# Shaping an antibody around an arginine on a PDZ domain-containing protein

An arginine on one of the target's helices offers an antibody two things at once: a charged tip to pair with and a long stem to pack against. The site around it includes a tryptophan, histidines and neighbouring loops. The target is a PDZ domain-containing protein from Caballeronia, possibly just one domain of it, and the binder is an antibody Fv.

Target sequence: MRQDIEVGDHLLAINVEQKYNPADKAEAIGFNVRVIVTRHDGMPVRGSTLAEDSGELTGAHGPYTTVADAIAHGESWGRHFVARILGGAV

Starting heavy and light chains: VH: QVHLQQSGAELLRPGTSVKMSCKASGYTFTRYFIGWTKQRPGHGLEWIGDILPGYDVINYNEKFKGKATLTADKSSSTAYMQFSSLTSEDSAIYYCARLNLYGPPVFAMDYWGQGTSVTVSS VL: DIILTQDELSNPVTSGESVSISCRSSKSLVDGSGDIYLNWFLQRPGQSPQLLIYLASNRLSGVSDRFSGSGSGTDFTLEISRVKAEDVGVYYCQQTYEVRLTFGGGTKLEIK

Predicted starting complex, target first:
């Protein structure tokens, strides 16, 4: 599942995947979220880096119970990341 | 294993400058901010700023703009902070810390250097 | 700036007791997803700060389950059950809600 969200000149590509128990791949244990940050104009996000990859964001709240929760936290992460790159408030 | 090794203690005169270092190991240096904090007795912990190595995204506490200069050297995985025009109010312990953006722990200073003691004497 | 206020503890704590440490924020630290950008640190005498709790309530791996963070909005609490000698030091809250980070003034824990 993917949802794209625009934050000013940046695009958050929010990717949600079903997570399975590593010991039992038939057992679903929730959702993981991963965010790819790019710029609309094709310029680098940071230095020479064209896209920033969050990795799995299962942090404090994951794996998430619903796709909607995973997307909300992916968006939250993306907005905070962009704010720090721009030096602005969230 | 993430480790931040800071440079040694400094004894300096007023009006001079100091440059201290924070050498990082055990992680991808260019993916994480290195933040700097000041600790004076009676003033608590105070964030000075942080730097994302590479194409230097630098965030400064307004109070320290013009006073502090943050830089980083990717080839040695070392972050630097320079203070200019030292006064006795700059006497403190200065810490570097990694700001983890990704998680866990997300948006937290998860690893700290041992601190650099700076003493400015008249 | 987001101002974080921590109260002093009234008295030294008896070993084995529980203690609550407060942190109050001048602004809400909750974002639109419900994430709460408040961290807790312990600084033992002569040591660097160490992270205990992130996002208000999540213990860092390796931190004792005697530590528990709670709160929402502007009022936060760190609970320490069965206080031990190793818990002595200064406890700081920190917000990462804004790019400009701030710390509370610290709360000193002493054991009598």
């Amino acid at each position: 599942m993917r949802q794209d969200i625009e934050v000013g000149d940046h695009l958050l590509a929010i990717n949600v995947e079903q997570k399975y128990n590593p010991a039992d791949k038939a057992e679903a244990i929730g959702f993981n979220v991963r965010v790819i940050v790019t710029r609309h104009d094709g310029m680098p996000v940071r230095g020479s880096t064209l896209a920033e990859d969050s990795g799995e964001l299962t942090g404090a709240h994951g794996p998430y119970t619903t796709v909607a929760d995973a997307i909300a936290h992916g968006e939250s992460w993306g907005r905070h990341f962009v704010a720090r790159i721009l030096g602005g408030a969230v | 294993q993430v480790h931040l090794q800071q440079s040694g203690a400094e004894l300096l005169r007023p009006g001079t400058s100091v440059k201290m270092s924070c050498k990082a190991s055990g992680y991808t240096f260019t993916r994480y901010f290195i933040g700097w904090t000041k600790q004076r007795p009676g003033h608590g912990l105070e964030w000075i700023g942080d730097i994302l190595p590479g194409y230097d995204v630098i965030n400064y506490n307004e109070k320290f703009k013009g006073k502090a200069t943050l830089t980083a050297d990717k080839s040695s995985s070392t972050a630097y902070m320079q203070f200019s025009s030292l006064t006795s109010e700059d006497s403190a312990i200065y810490y570097c810390a990694r700001l983890n953006l990704y998680g866990p722990p997300v948006f937290a200073m998860d690893y700290w250097g041992q601190g650099t003691s700076v003493t400015v004497s008249s | 700036d987001i101002i974080l206020t921590q109260d002093e503890l009234s008295n030294p704590v008896t070993s084995g007791e529980s203690v609550s440490i407060s942190c109050r924020s001048s602004k809400s630290l909750v974002d639109g997803s419900g994430d709460i950008y408040l961290n807790w640190f312990l600084q033992r005498p002569g040591q660097s700060p160490q992270l205990l709790i992130y996002l208000a309530s999540n213990r860092l791996s390796g931190v004792s389950d005697r530590f528990s963070g709670s709160g929402s909005g502007t009022d936060f609490t760190l609970e320490i059950s069965r206080v031990k000698a190793e818990d002595v030091g200064v406890y700081y809250c920190q917000q990462t809600y804004e790019v400009r980070l701030t710390f509370g003034g610290g709360t000193k824990l002493e054991i009598k």

Computation, not experiment, supplies every structure here and every verdict on whether binding goes up, goes down or holds. Numbering runs sequentially along each chain, and binder residues are labelled heavy or light.

At the start, the target's Arg84 forms a salt bridge with heavy Asp50 and lies against heavy Phe33, heavy Leu99 and light Val99. A script chooses the replacements, and each step is compared with the reference, the best design up to that point.

## The heavy CDR3 loop

The first step puts valine in place of heavy Pro105, and predicted affinity rises. Neither residue keeps a steady contact with the target, so the interface offers no direct explanation. Removing proline's ring may let the loop settle differently. The valine is carried forward.

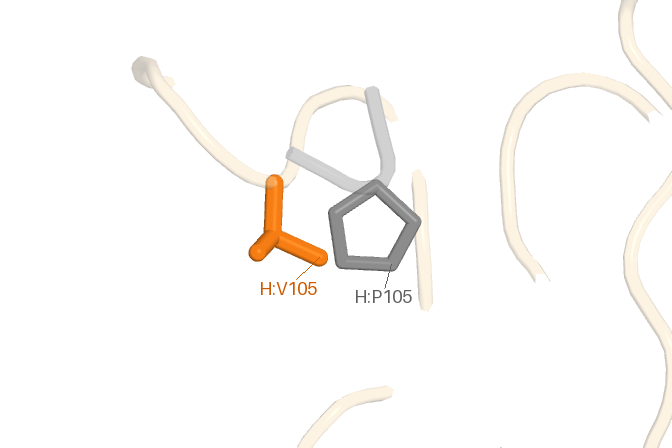
Valine in place of heavy Pro105, with the old side chain gray and the new one orange; target residues, blue in these close-ups, are too distant to appear. Only one of the repeated predictions is pictured each time, with dashes for its possible hydrogen bonds; the discussion ignores those that don't recur across predictions.

Next door, histidine in place of heavy Val106 also scores above the reference. Valine touches only the target's Trp77. Histidine keeps that contact, reaches Leu57 and His73, and hydrogen-bonds to the latter. A flat ring with polar nitrogens seems well suited to this partly greasy, partly polar patch, and it stays.

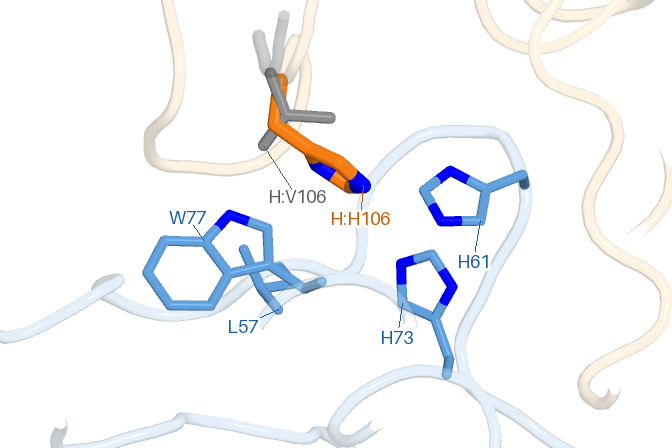
Histidine in place of heavy Val106, beside target Leu57, His61, His73 and Trp77.

With valine back in place of heavy His106 and tryptophan in place of light Tyr97, in CDR3, predicted affinity falls. The tryptophan retains a backbone hydrogen bond to the target's His80 and adds packing there, but valine gives up target Leu57 and His73. Given the previous step, losing the histidine is the likelier cause. The reference stands.

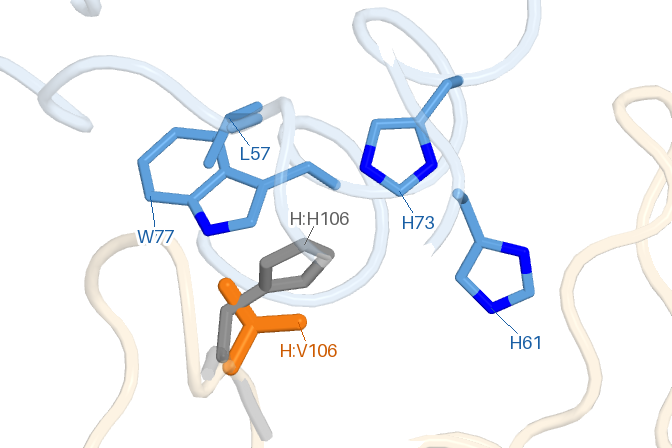
Valine in place of heavy His106, near target Leu57, His61, His73 and Trp77.

## Along the helix, from Ser76 to Arg84

Histidine in place of light Tyr37, in CDR1, together with serine in place of light Leu101, in CDR3, scores below the reference. The smaller ring still meets the target's His80 but loses the hydrogen bond to Ser76. Serine drops leucine's faint contact with target Arg84, and light Val99 loses its backbone bond to that arginine. Either replacement could be responsible, and neither is kept.

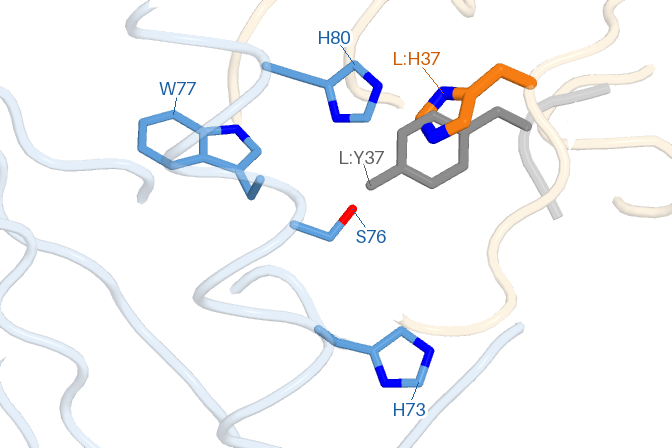
Histidine in place of light Tyr37, facing target His73, Ser76, Trp77 and His80.

Isoleucine in place of heavy Asn59, in CDR2, arrives with tryptophan in place of light Tyr97, and predicted affinity rises. Heavy position 59 trades a hydrogen bond to the backbone of target Gly88 for packing on Gly87. The broad tryptophan ring again settles against target His80. Extra nonpolar contact may be the benefit, though the credit cannot be divided. Both enter the reference.

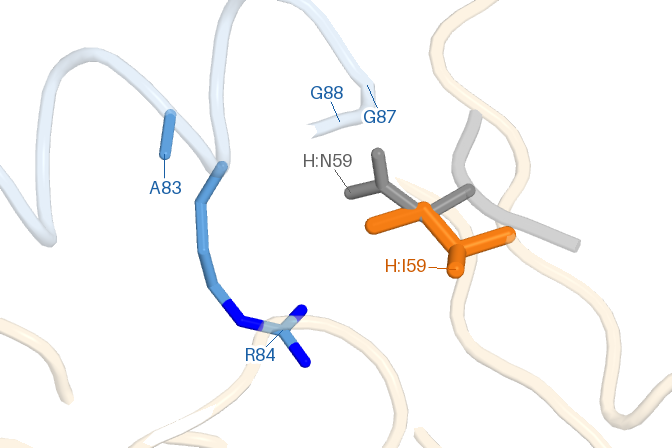
Isoleucine in place of heavy Asn59, near target Ala83, Arg84, Gly87 and Gly88.

## The aromatic contacts around Trp77

Tyrosine in place of heavy Arg31, in CDR1, plus glycine in place of heavy Tyr102, in CDR3, sends predicted affinity down sharply. The variant has no reliable docked structure, so only the old contacts can be read. The arginine pairs with the target's Glu52 and bonds to the Asp53 backbone, while the tyrosine bonds to Glu52 and packs on Ser54, Trp77 and Phe81. Removing a charge pair and a large ring together probably undermines this side of the site. The pair is discarded.

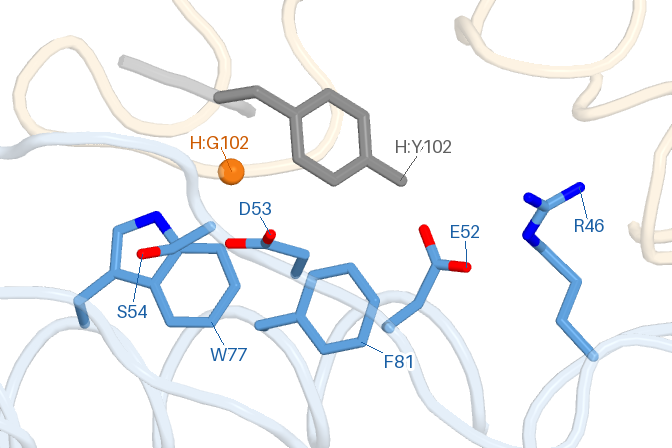
Glycine in place of heavy Tyr102, laid onto the reference's pose beside target Arg46, Glu52, Asp53, Ser54, Trp77 and Phe81.

Phenylalanine in place of light Tyr37 scores level with the reference. The hydrogen bond to target Ser76 disappears while packing on His73 and His80 survives. The ring apparently matters more than its hydroxyl, so that lost bond alone is unlikely to explain the earlier histidine variant. Tyrosine remains.

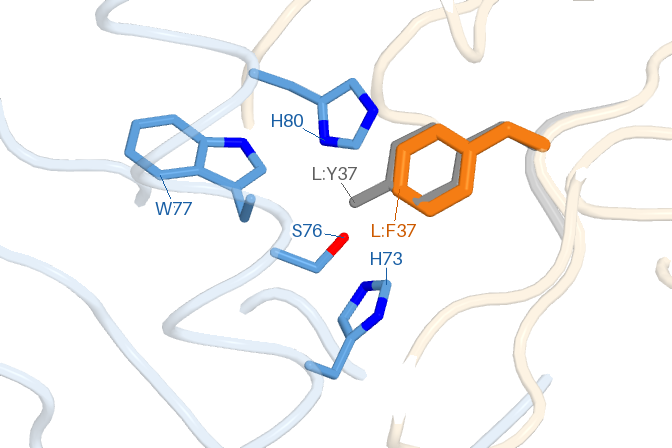
Phenylalanine in place of light Tyr37, facing target His73, Ser76, Trp77 and His80.

Predicted affinity also holds with asparagine back in place of heavy Ile59 and phenylalanine in place of heavy Tyr102. Asparagine touches target Gly87 and bonds to the Arg84 backbone. Phenylalanine loses the hydrogen bond to target Glu52 but preserves the tyrosine's packing. Unless the effects cancel, neither the isoleucine nor the hydroxyl is essential. The reference is unchanged.

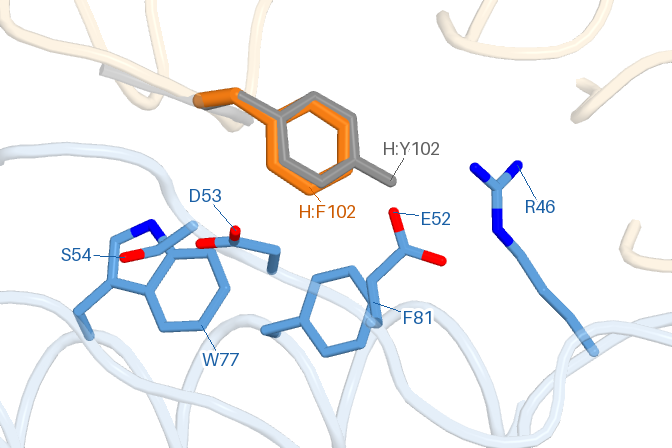
Phenylalanine in place of heavy Tyr102, among target Arg46, Glu52, Asp53, Ser54, Trp77 and Phe81.

## Heavy CDR3 between Arg84 and Ser54

Glutamate in place of heavy Leu99, with asparagine in place of heavy Gly103, scores far below the reference. Glutamate swaps packing on target Arg84 for a salt bridge. Asparagine bonds to the backbone of target Glu56 and Thr58, but glycine's backbone-to-backbone bond with Ser54 is gone. The arginine already has an acidic partner, so another may not repay the cost of shedding water, and a side chain at heavy 103 may disturb a close fit. Both are dropped.

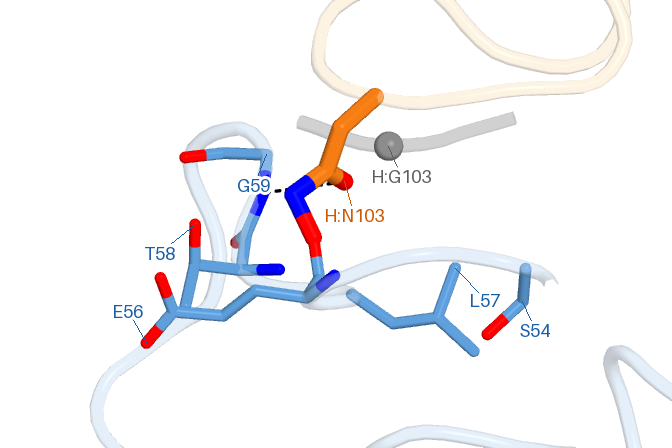
Asparagine in place of heavy Gly103, alongside target Ser54, Glu56, Leu57, Thr58 and Gly59.

## The Arg46 loop

Tyrosine in place of heavy Leu52, in CDR2, leaves predicted affinity about where it was. Leucine rests on the target's Arg46, whereas tyrosine rests on Ile85, and neighbouring contacts with Arg46 loosen. This looks like an even trade, and leucine stays.

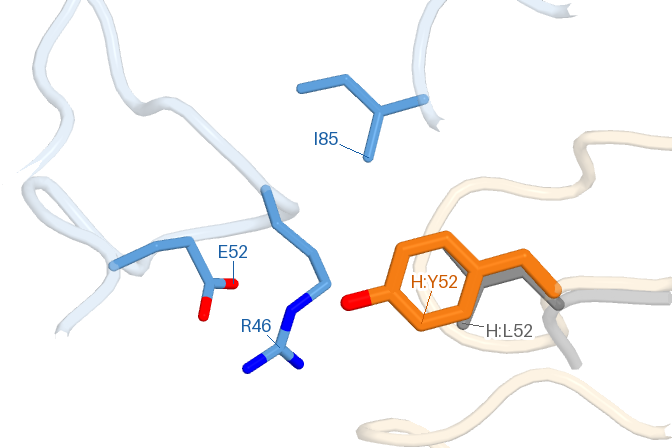
Tyrosine in place of heavy Leu52, near target Arg46, Glu52 and Ile85.

Serine in place of heavy Thr30, in CDR1, ties with the reference and is not adopted. Both residues reach target Arg46 through their backbone, which probably makes threonine's methyl group dispensable.

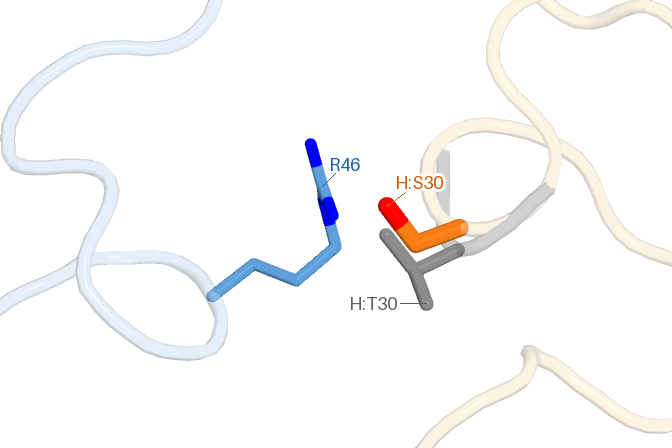
Serine in place of heavy Thr30, next to target Arg46.

With serine in place of heavy Tyr55, in CDR2, and asparagine in place of light Tyr54, in the framework, predicted affinity rises. The heavy tyrosine packs on target Arg46 and Gly47, while serine only grazes Gly47. Light position 54 has no lasting target contact before or after. The contacts do not explain the gain, but both replacements join the reference.

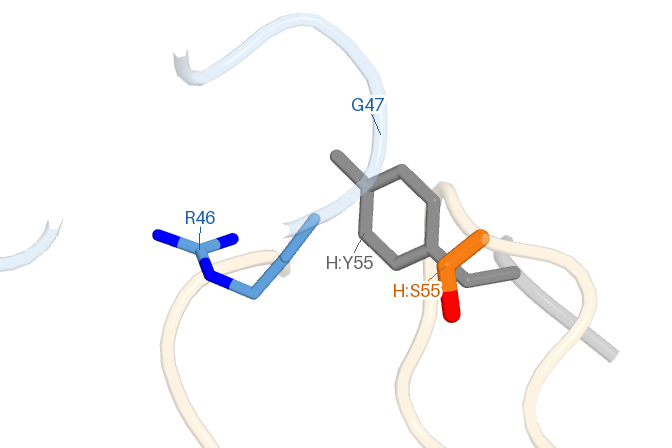
Serine in place of heavy Tyr55, by target Arg46 and Gly47.

## Around the rim of the site

Lysine in place of heavy Ile59 and isoleucine in place of light Val99, in CDR3, score about the same as the reference. Lysine keeps the packing on target Arg84, leaves Gly87, and bonds to the backbone of Ala83 and Leu86. Isoleucine preserves valine's hold on target Ala83 and Arg84 but not Gly88. The core contacts seem to survive, and the reference carries on.

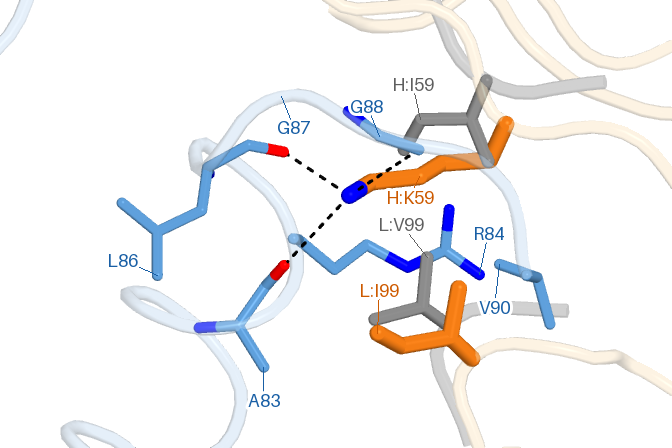
Isoleucine in place of light Val99 and lysine in place of heavy Ile59, near target Ala83, Arg84, Leu86, Gly87, Gly88 and Val90.

Predicted affinity falls with glutamine in place of heavy Ile59 and phenylalanine in place of light Asp35, in CDR1. Glutamine touches target Gly87 and bonds to the Arg84 backbone, much as asparagine does. Phenylalanine packs on target His73 but cannot supply aspartate's hydrogen bonds to Tyr64 and His73. Since heavy 59 tolerates other polar residues, the lost aspartate is the stronger suspect. Neither replacement is kept.

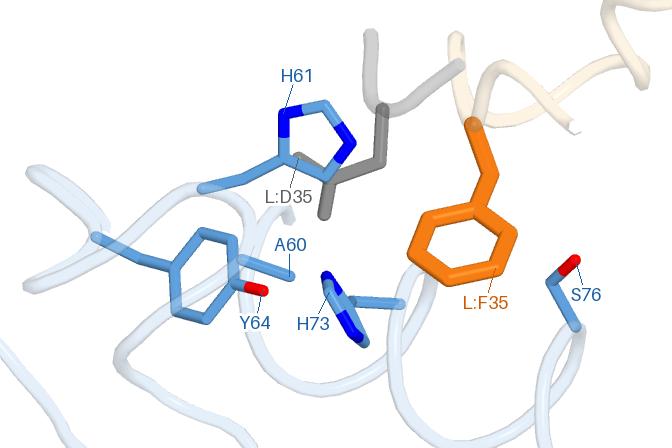
Phenylalanine in place of light Asp35, near target Ala60, His61, Tyr64, His73 and Ser76.

Glutamine in place of heavy Thr30 makes no real difference to predicted affinity. The backbone bond to target Arg46 persists, again suggesting that the side chain matters little. Threonine stays.

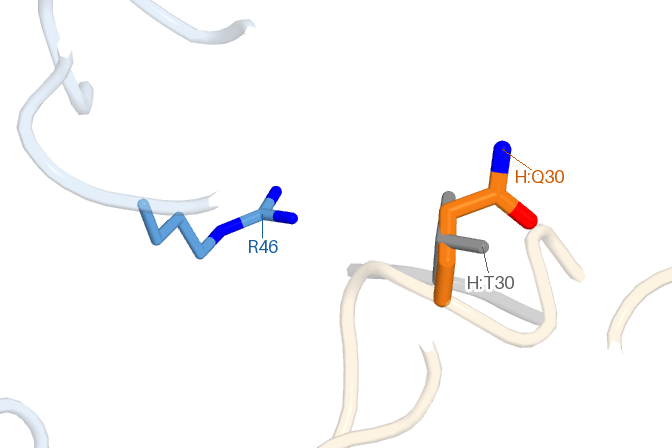
Glutamine in place of heavy Thr30, next to target Arg46.

## What this target wants

The best design carries heavy Ser55, Ile59, Val105 and His106 with light Asn54 and Trp97. It scores far above the start, and its modelled interface is confident.

Final heavy and light chains: VH: QVHLQQSGAELLRPGTSVKMSCKASGYTFTRYFIGWTKQRPGHGLEWIGDILPGSDVIIYNEKFKGKATLTADKSSSTAYMQFSSLTSEDSAIYYCARLNLYGPVHFAMDYWGQGTSVTVSS VL: DIILTQDELSNPVTSGESVSISCRSSKSLVDGSGDIYLNWFLQRPGQSPQLLINLASNRLSGVSDRFSGSGSGTDFTLEISRVKAEDVGVYYCQQTWEVRLTFGGGTKLEIK

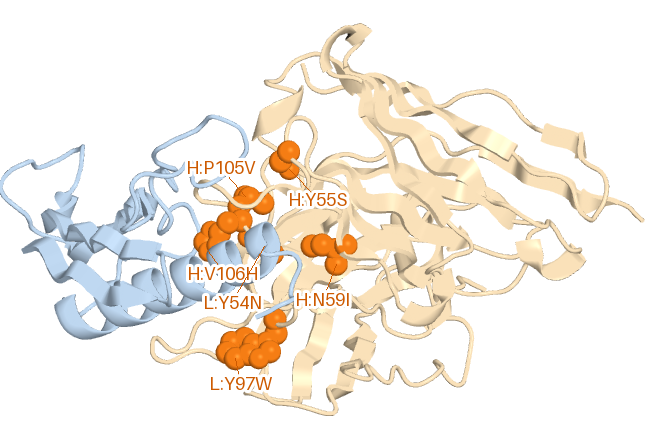
The whole final complex, with the target pale blue, the binder pale orange and the side chains that differ from the start as orange spheres.

The predictions favor meeting target Arg84 with the acid of heavy Asp50 and nonpolar neighbours at heavy 33, heavy 99 and light 99. Along the helix they favor rings: heavy 102 and 107 against target Trp77 and Phe81, light 37 and 97 against His80, and histidine at heavy 106 to bond with His73. The hydroxyls at heavy 102 and light 37 appear optional. Valine is preferred to proline at heavy 105, while heavy 30, 52 and 59 accept some variety.

The cautions come from paired replacements, so they are less certain. The predictions argue against stripping heavy Arg31 and Tyr102, adding an acid at heavy 99 along with a side chain at heavy Gly103, making light 37 and 101 smaller and more polar, or exchanging light Asp35 for a group that cannot hydrogen-bond.